# Minibinder design against a phage protein

The target is a phage protein, or possibly one domain of it. Its site is mostly helical and combines nonpolar side chains with charged and polar ones, some contributed by adjoining loops.

Target sequence: MVNKKVKGKQLKNKKNDNKVIIKGREYEITLSLGVLAELEDIYGDVDAAMKALQSKKVRPYIDFMYAIMVLEDGNENLTRREVGRMLDMDFINDLIGKTEVAMKNSFGEADENENMGE

Starting 93-residue minibinder: SSRRILRAIRAALRRARRIIREDEEEGEDEDAEERLRRTLRELFRAIRRFRRSGEFSDEDKISVFGDLLDLYSDLFRFRVRRARRARRRAAAA

Folding the sequences together gives this model.
Amino acid sequence: MVNKKVKGKQLKNKKNDNKVIIKGREYEITLSLGVLAELEDIYGDVDAAMKALQSKKVRPYIDFMYAIMVLEDGNENLTRREVGRMLDMDFINDLIGKTEVAMKNSFGEADENENMGE
Amino acid sequence: SSRRILRAIRAALRRARRIIREDEEEGEDEDAEERLRRTLRELFRAIRRFRRSGEFSDEDKISVFGDLLDLYSDLFRFRVRRARRARRRAAAA
């Protein structure tokens, strides 16, 4: 049976839809001070962390997600090895999109521009 | 094609970083925020093309992600700096 679509406008994108689901738990993709501090602990300083992320290597990608996940209650003993087993390469495309949303929400790029010539 | 999408992303990233650097080094440019917003719209348009393409390697995806995080960090510093300048001007008035 085909679901009847409620007649209405397209669903609006939520401005804070910067969340991903990993093993049934939601995580907010953000570059908070806590996330930056975790990356500093791994790489020495924020600039080194950002250079590593630009290196086209998998390890920094895992370390970024670790920094996000380890801050949540219950994850205090999470290891980077465990995070690496939870992630796959297909996830990165979604992560790029969620990072875009985080940047728009934080720095004023409004969703009304999404209709510009595509 | 794939090369044009990556070139557009790289060009927009370079321009955004230049705007931020010049605002920091040469004092506040009243037009910098508007130019940055326009550049960000160009970047995000290219990012949407990138995500829809399906032809990019995993290495390219990791690199683009890292570049976005780097710019995200710089944007945060840019906005904090301008907010401080605005408060200083308001206090002096």
């Amino acid at each position: 049976m085909v679901n009847k679509k409620v007649k209405g406008k397209q669903l609006k994108n939520k401005k804070n839809d910067n969340k991903v689901i990993i093993k049934g738990r939601e995580y907010e993709i953000t570059l908070s001070l806590g996330v930056l501090a975790e990356l500093e602990d791994i790489y020495g300083d924020v600039d080194a962390a950002m250079k590593a992320l630009q290196s086209k290597k998998v390890r920094p990608y895992i370390d970024f997600m670790y920094a996000i996940m380890v801050l949540e209650d219950g994850n205090e003993n999470l290891t980077r090895r465990e995070v690496g087993r939870m992630l796959d390469m297909d996830f990165i495309n979604d992560l790029i999109g969620k990072t875009e949303v985080a940047m728009k929400n934080s720095f004023g790029e409004a969703d009304e521009n999404e209709n510009m010539g595509e | 094609s794939s090369r044009r999408i990556l070139r557009a992303i790289r060009a927009a990233l370079r321009r955004a970083r230049r705007i931020i650097r010049e605002d920091e080094e040469e004092g506040e440019d009243e037009d910098a925020e508007e130019r940055l917003r326009r550049t960000l719209r160009e970047l995000f348009r290219a990012i949407r093309r990138f995500r829809r393409s399906g032809e990019f390697s995993d290495e390219d995806k990791i690199s683009v992600f890292g570049d976005l995080l780097d710019l995200y960090s710089d944007l945060f510093r840019f906005r904090v700096r301008r907010a401080r300048r605005a408060r200083r001007r308001a206090a002096a008035a």

The binder meets the site with its second and third helices. All structures here are computer models, and the effects on binding are predicted from them rather than measured. Each mutant carries one edit and is compared with the template, meaning the best design so far. An edit is carried forward only when its mutant becomes the new template.

## Along helix 3

Binder Arg79, which rests against target Phe107, is changed to Tyr. The edit is predicted to be tolerated, with no clear gain, and the template stays as it is. Tyrosine lies against the same ring, while binder Phe65 picks up target Ile96. An aromatic ring and the long stem of arginine seem to cover this spot about equally well.

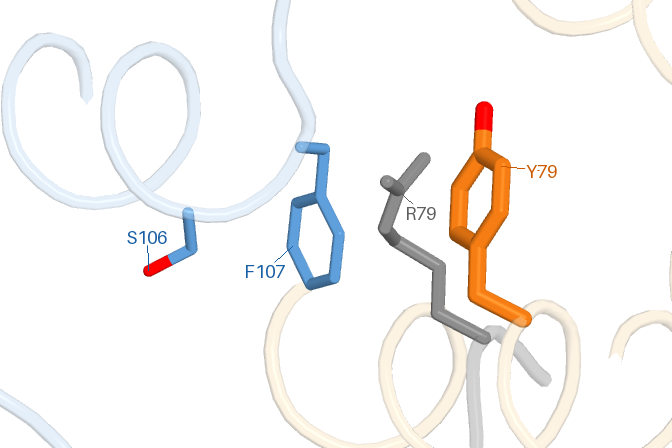
Arg79 to Tyr, with the old side chain in gray, the new one in orange, and target Ser106 and Phe107 in blue. Only one of the repeated predictions is pictured each time, with dashes for its possible hydrogen bonds; the text follows the consensus of the predictions, so the two can differ.

Leu69 to Tyr alters a binder residue nestled against target Leu53 and Phe64. The modelled interface deteriorates severely. The mutant cannot be placed reliably on the target, so its contacts are unknown. A large ring with a polar tip is probably a poor match for this nonpolar space.

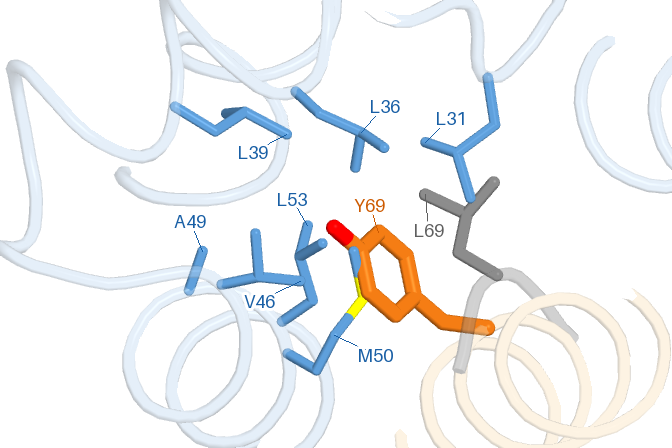
Leu69 to Tyr, overlaid on the template's pose, among target residues including Leu31, Met50 and Leu53.

Near the start of helix 3, binder Glu59 leans on target Lys56 and is shortened to Asp. Predicted binding is essentially unchanged. Aspartate only grazes the lysine but keeps the negative charge, which suggests that close packing here matters little.

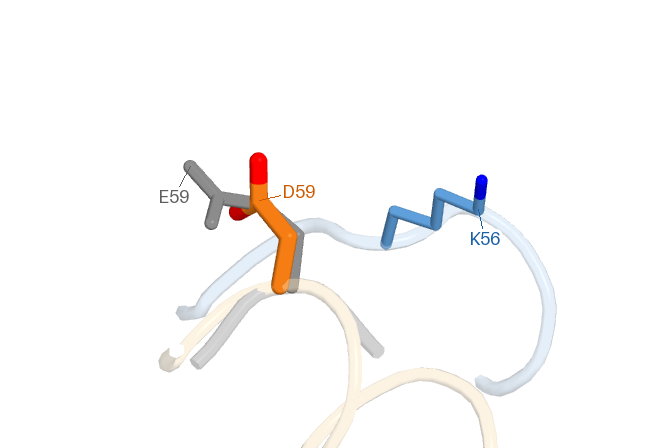
Glu59 to Asp beside target Lys56.

Leu69 to Gln returns to the binder position that contacts target Leu53 and Phe64. This mutant is expected to be a far weaker binder, and no dependable bound arrangement emerges. Glutamine is much nearer to leucine in size than tyrosine is, so bulk alone is an unlikely explanation. Both replacements would bring a polar group into greasy surroundings.

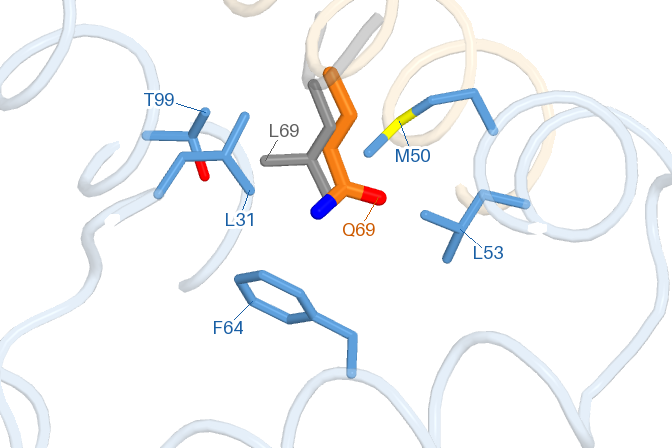
Leu69 to Gln, overlaid on the template's pose, with target Leu31, Met50, Leu53, Phe64 and Thr99.

## Around target Phe107 and Ile96

On helix 2, binder Glu33 has no lasting contact with the target and is trimmed to Ala. The modelled interface holds steady. Alanine just brushes target Phe107, and the lost charge appears to have contributed little.

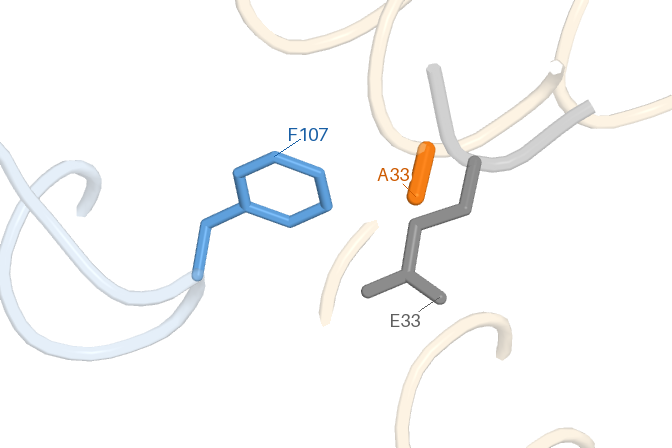
Glu33 to Ala near target Phe107.

Leu75 to Phe enlarges a side chain on binder helix 3 that sits against target Phe107. The edit is predicted to be damaging. The new ring touches target Ser106 as well as Phe107, binder Arg79 hydrogen-bonds to the backbone of that serine, and binder Phe65 reaches target Ile96. These added contacts do not explain the loss, although the rigid ring may fit less comfortably than leucine.

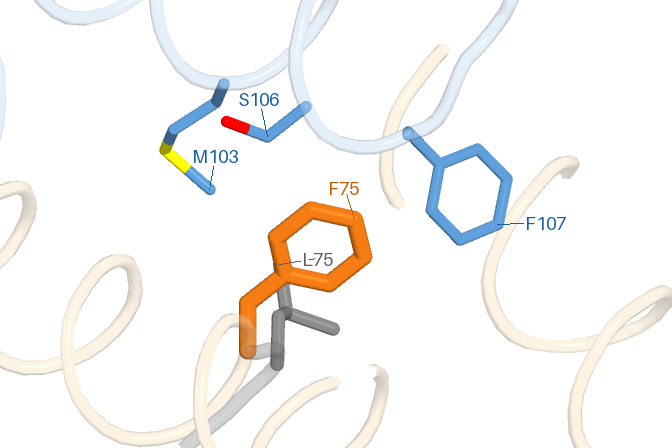
Leu75 to Phe with target Met103, Ser106 and Phe107.

Binder Phe50, on helix 2, touches target Ile96 and is replaced by Met. The mutant is expected to bind about as well as the template. Methionine keeps that contact. Binder Phe65 gains target Ile92 and Ile96, while binder Ile62 loses target Lys57 and Ile92, so the packing seems to be redistributed without net benefit.

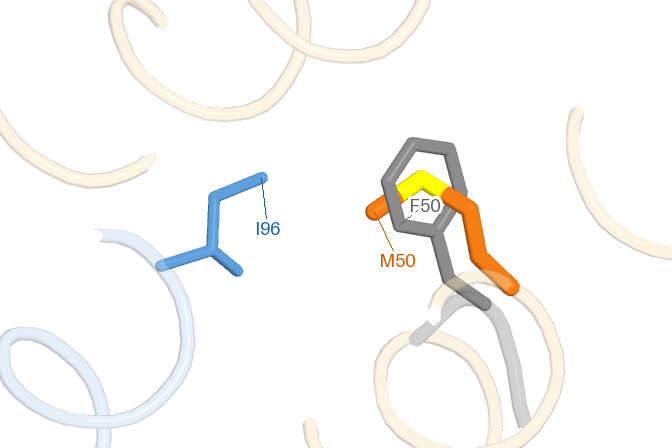
Phe50 to Met next to target Ile96.

Arg37 to Lys changes a residue on binder helix 2 that only skims target Phe107, Gly108 and Glu109. The predicted effect is neutral. Lysine settles against target Phe107, binder Phe65 meets target Ile96, and binder Arg79 bonds to the backbone of target Ser106. Either long, positive side chain apparently serves at this edge.

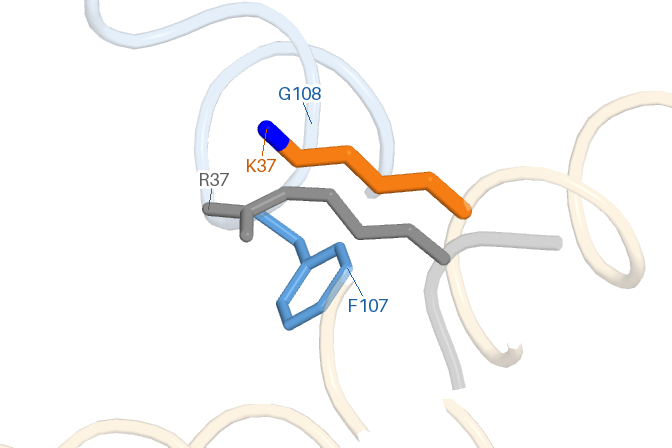
Arg37 to Lys beside target Phe107 and Gly108.

## The middle of the site and its polar rim

Binder Leu68 lies on target Met103 from the middle of helix 3 and is changed to Thr. The result is expected to be a weaker binder. Threonine touches target Thr99 and Met103. Binder Leu69 and Leu75 also gain those two residues, respectively, and binder Asp70 hydrogen-bonds to target Gln54. The contacts alone do not account for the decline, but threonine is less hydrophobic than leucine and its branching near the backbone suits a helix poorly.

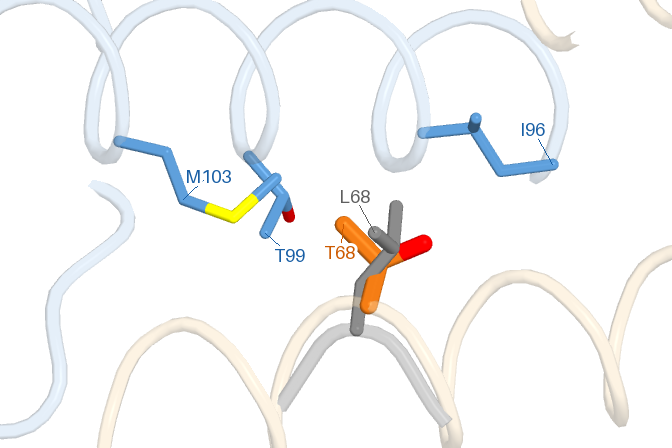
Leu68 to Thr with target Ile96, Thr99 and Met103.

Ser63 to Glu puts a negative charge on a helix 3 residue of the binder that touches target Lys56. The modelled interface neither improves nor deteriorates appreciably. Glutamate rests against the lysine without forming a salt bridge. Neighboring opposite charges need not add much, particularly if water screens them.

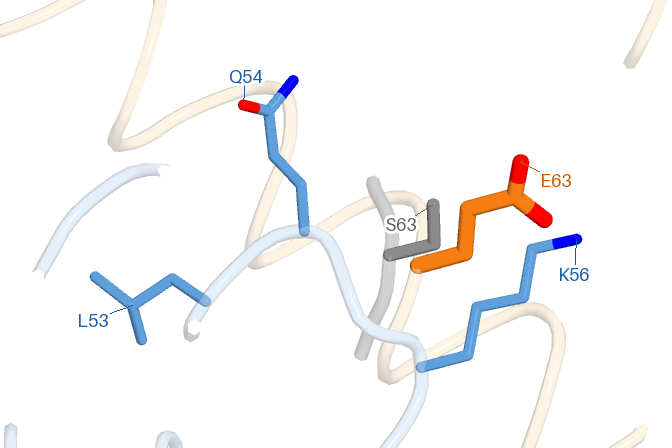
Ser63 to Glu near target Leu53, Gln54 and Lys56.

On helix 2, binder Arg51 hydrogen-bonds to the backbone of target Asn93 and lies along target Asn93, Ile96 and Gly97. Changing Arg51 to Glu is predicted to be damaging. Glutamate bonds to the backbone of target Gly97 but loses the old packing and sits near target Glu100. Repulsion and reduced coverage probably outweigh the new contacts of binder Lys61 with target Asn93 and binder Arg79 with the target Ser106 backbone.

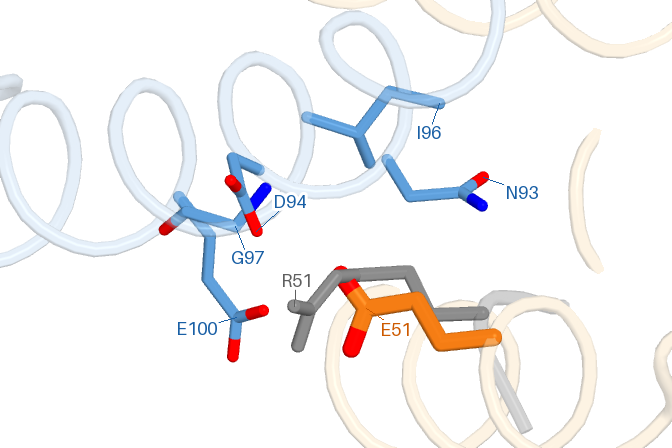
Arg51 to Glu with target Asn93, Ile96, Gly97 and Glu100.

Binder Arg41, also on helix 2, makes glancing contact with target Glu109 and becomes Asn. This edit is predicted to be tolerated. Asparagine has no persistent partner on the target, while binder Leu75 gains target Met103. The arginine's loose approach to the acid was probably worth little.

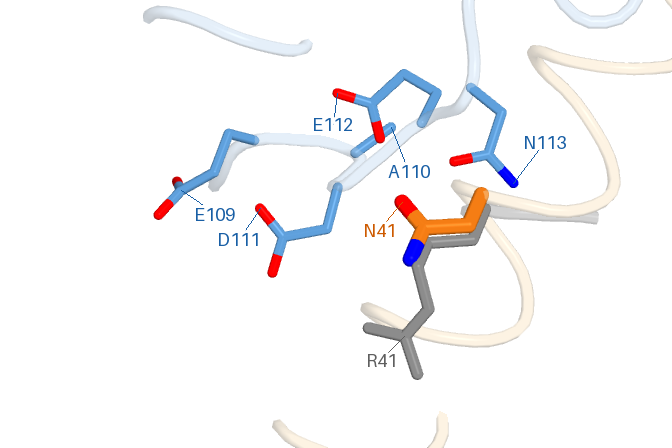
Arg41 to Asn near the target stretch from Glu109 to Asn113.

Lys61 to Gln removes a charge from binder helix 3, where the lysine rests on target Ile92. The modelled interface improves, and this mutant becomes the template. Glutamine only lightly touches target Ile92, Asn93 and Ile96, but binder Arg51 adds a hydrogen bond to target Asn93 and binder Phe65 gains target Ile96. The benefit may come from letting these neighbors settle, although the Phe65 contact also appears in mutants that bring no gain.

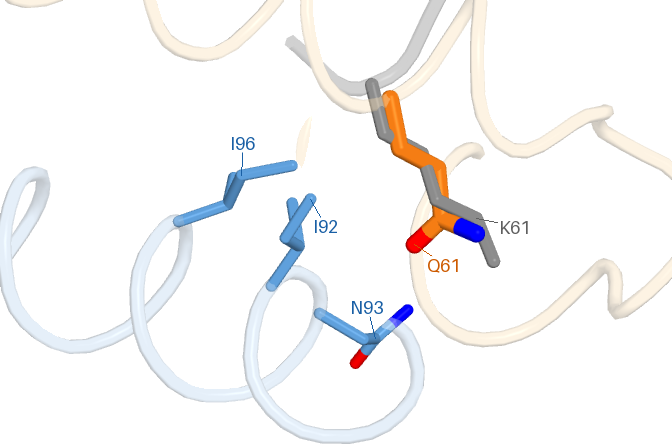
Lys61 to Gln with target Ile92, Asn93 and Ile96.

## The inner face of helix 3 and an outlying loop

In the template carrying Gln61, binder Phe65 sits among target Tyr61, Phe64, Leu95 and Ile96. Phe65 to Tyr adds a hydroxyl and is predicted to be severely damaging. The ring keeps its partners and adds target Thr99, and binder Ile47 reaches target Ile96. However, binder Leu68 loses target Met103, and binder Tyr72 loses both its hydrogen bond and its packing with target Thr30. Burying an unpaired hydroxyl is costly and may shift the helix.

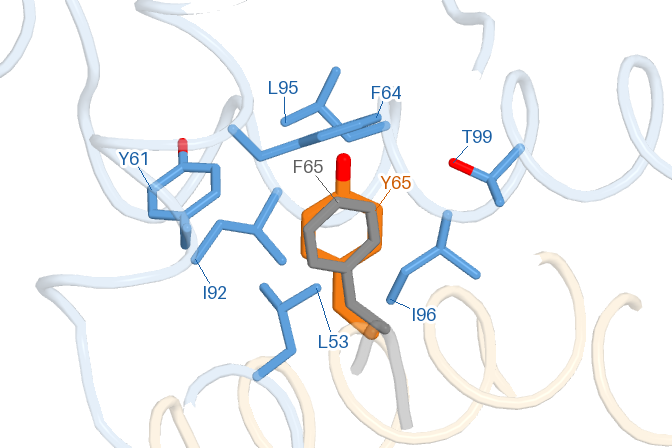
Phe65 to Tyr among target residues including Tyr61, Phe64, Leu95, Ile96 and Thr99.

Binder Tyr72 hydrogen-bonds to target Thr30 and fits against target Thr30, Leu31, Ala102 and Met103. With the edit Tyr72 to Leu, the modelled interface deteriorates. Leucine retains the nonpolar partners but loses the threonine, and binder Asp70 no longer lies against target Gln54. New salt bridges from binder Arg37 and Arg41 to target Glu109 do not compensate, suggesting that tyrosine's reach and hydroxyl matter more.

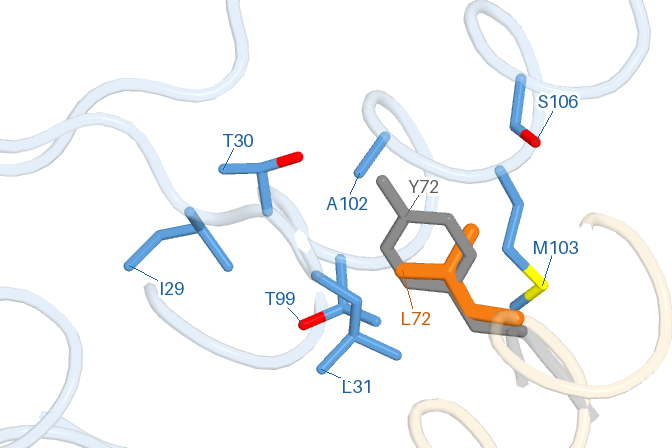
Tyr72 to Leu with target Thr30, Leu31, Ala102 and Met103.

Tyr72 to Ser places a small polar side chain where the binder's ring spans from target Thr30 and Leu31 to Ala102 and Met103. A much weaker binder is expected. Serine keeps only target Met103, and binder Arg10 comes close to the similarly charged target Lys56. Since leucine does less harm, nonpolar bulk seems important here, and a hydroxyl on a short stem cannot replace it.

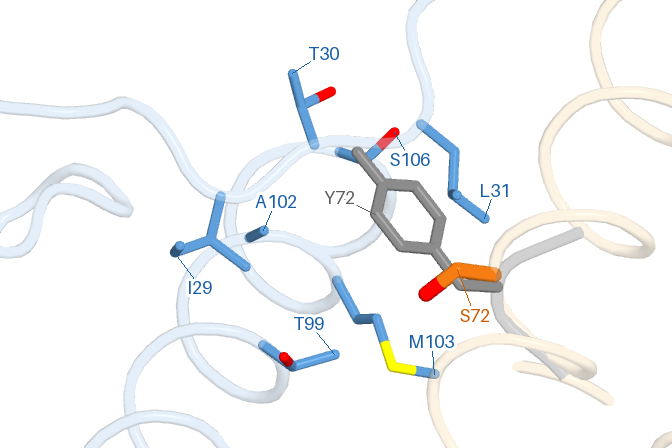
Tyr72 to Ser with target Thr30, Leu31, Ala102 and Met103.

Gly66 to Thr adds a side chain where the binder passes lightly over target Leu53 and Gln54. The modelled interface deteriorates sharply. Threonine presses on target Leu53 and hydrogen-bonds to its backbone, so the contacts themselves show no obvious fault. Glycine may permit a close approach of the helix that a branched side chain obstructs.

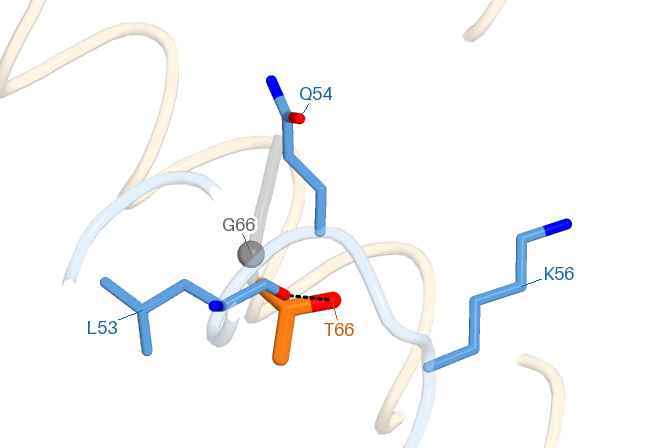
Gly66 to Thr beside target Leu53, Gln54 and Lys56.

Binder Ile62 contacts target Lys56, Lys57, Val58, Met89 and Ile92, and is exchanged for its isomer Leu. The edit is predicted to be advantageous and joins Gln61 in the template. Leucine keeps all those partners and also reaches target Tyr61, which binder Phe65 gives up. Moving the branch farther from the backbone probably fills this space better and favors the helix.

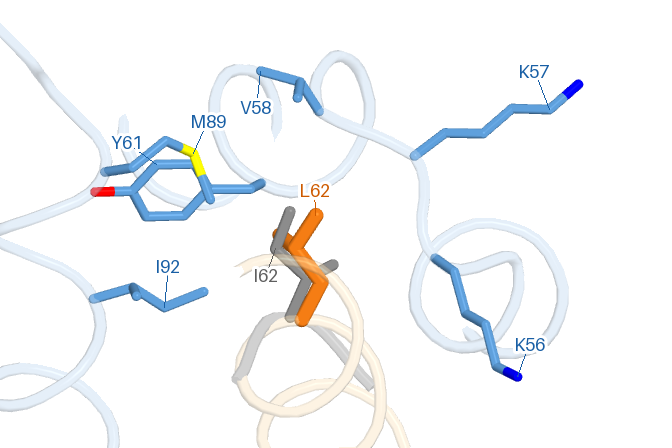
Ile62 to Leu with target Lys56, Lys57, Val58, Tyr61, Met89 and Ile92.

Glu28 to Pro alters a binder loop residue with no regular target contact. The mutant is expected to be a comparable binder, and the template is kept. Proline also stays clear of the target, so any stiffening of the loop appears to matter little at the interface.

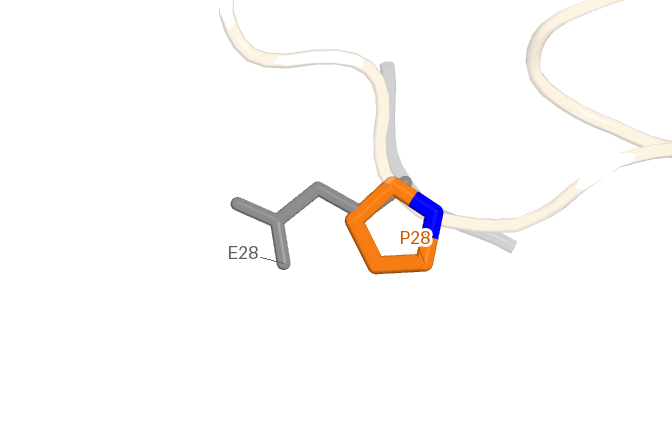
Glu28 to Pro, with no target residue near enough to be drawn.

## The whole interface

The best design overall combines Lys61 to Gln with Ile62 to Leu. Its interface is modelled with confidence, and it is expected to be a stronger binder than the starting design.

Final sequence: SSRRILRAIRAALRRARRIIREDEEEGEDEDAEERLRRTLRELFRAIRRFRRSGEFSDEDQLSVFGDLLDLYSDLFRFRVRRARRARRRAAAA

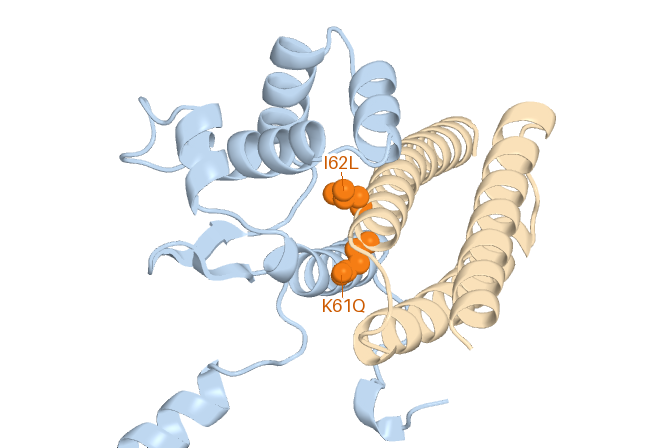
The final complex, with the target in pale blue, the binder in pale orange, and the edited side chains Gln61 and Leu62 as orange spheres.

The predictions favor a closely fitted, largely nonpolar face on binder helix 3. Leu62 suits the patch around target Val58, Tyr61, Met89 and Ile92. Binder Phe65 and Leu69 meet target Phe64 and its hydrophobic neighbors, while binder Leu68 covers target Met103. Binder Tyr72 supplies both bulk and a hydrogen bond to target Thr30. Glycine is preferred over threonine at binder position 66, and leucine over phenylalanine at position 75.

Around this core, the models favor binder Arg51 reaching target Asn93, with neutral Gln61 nearby. Binder Arg48 and Arg77 form salt bridges with target Glu100 and Asp47, respectively, although no mutant tests their value. Binder positions 28, 33, 37, 41, 50, 59, 63 and 79 each accept the one replacement tried, without clear benefit.

The predictions argue most strongly against polar groups at binder positions 65 and 69, a branched side chain at 66 and a small one at 72. They also disfavor threonine at 68, leucine at 72, a larger ring at 75 and an acid at 51 beside target Glu100. Extra contacts do not reliably help on this target, where the models favor side chains that match the shape and polarity of the space they fill.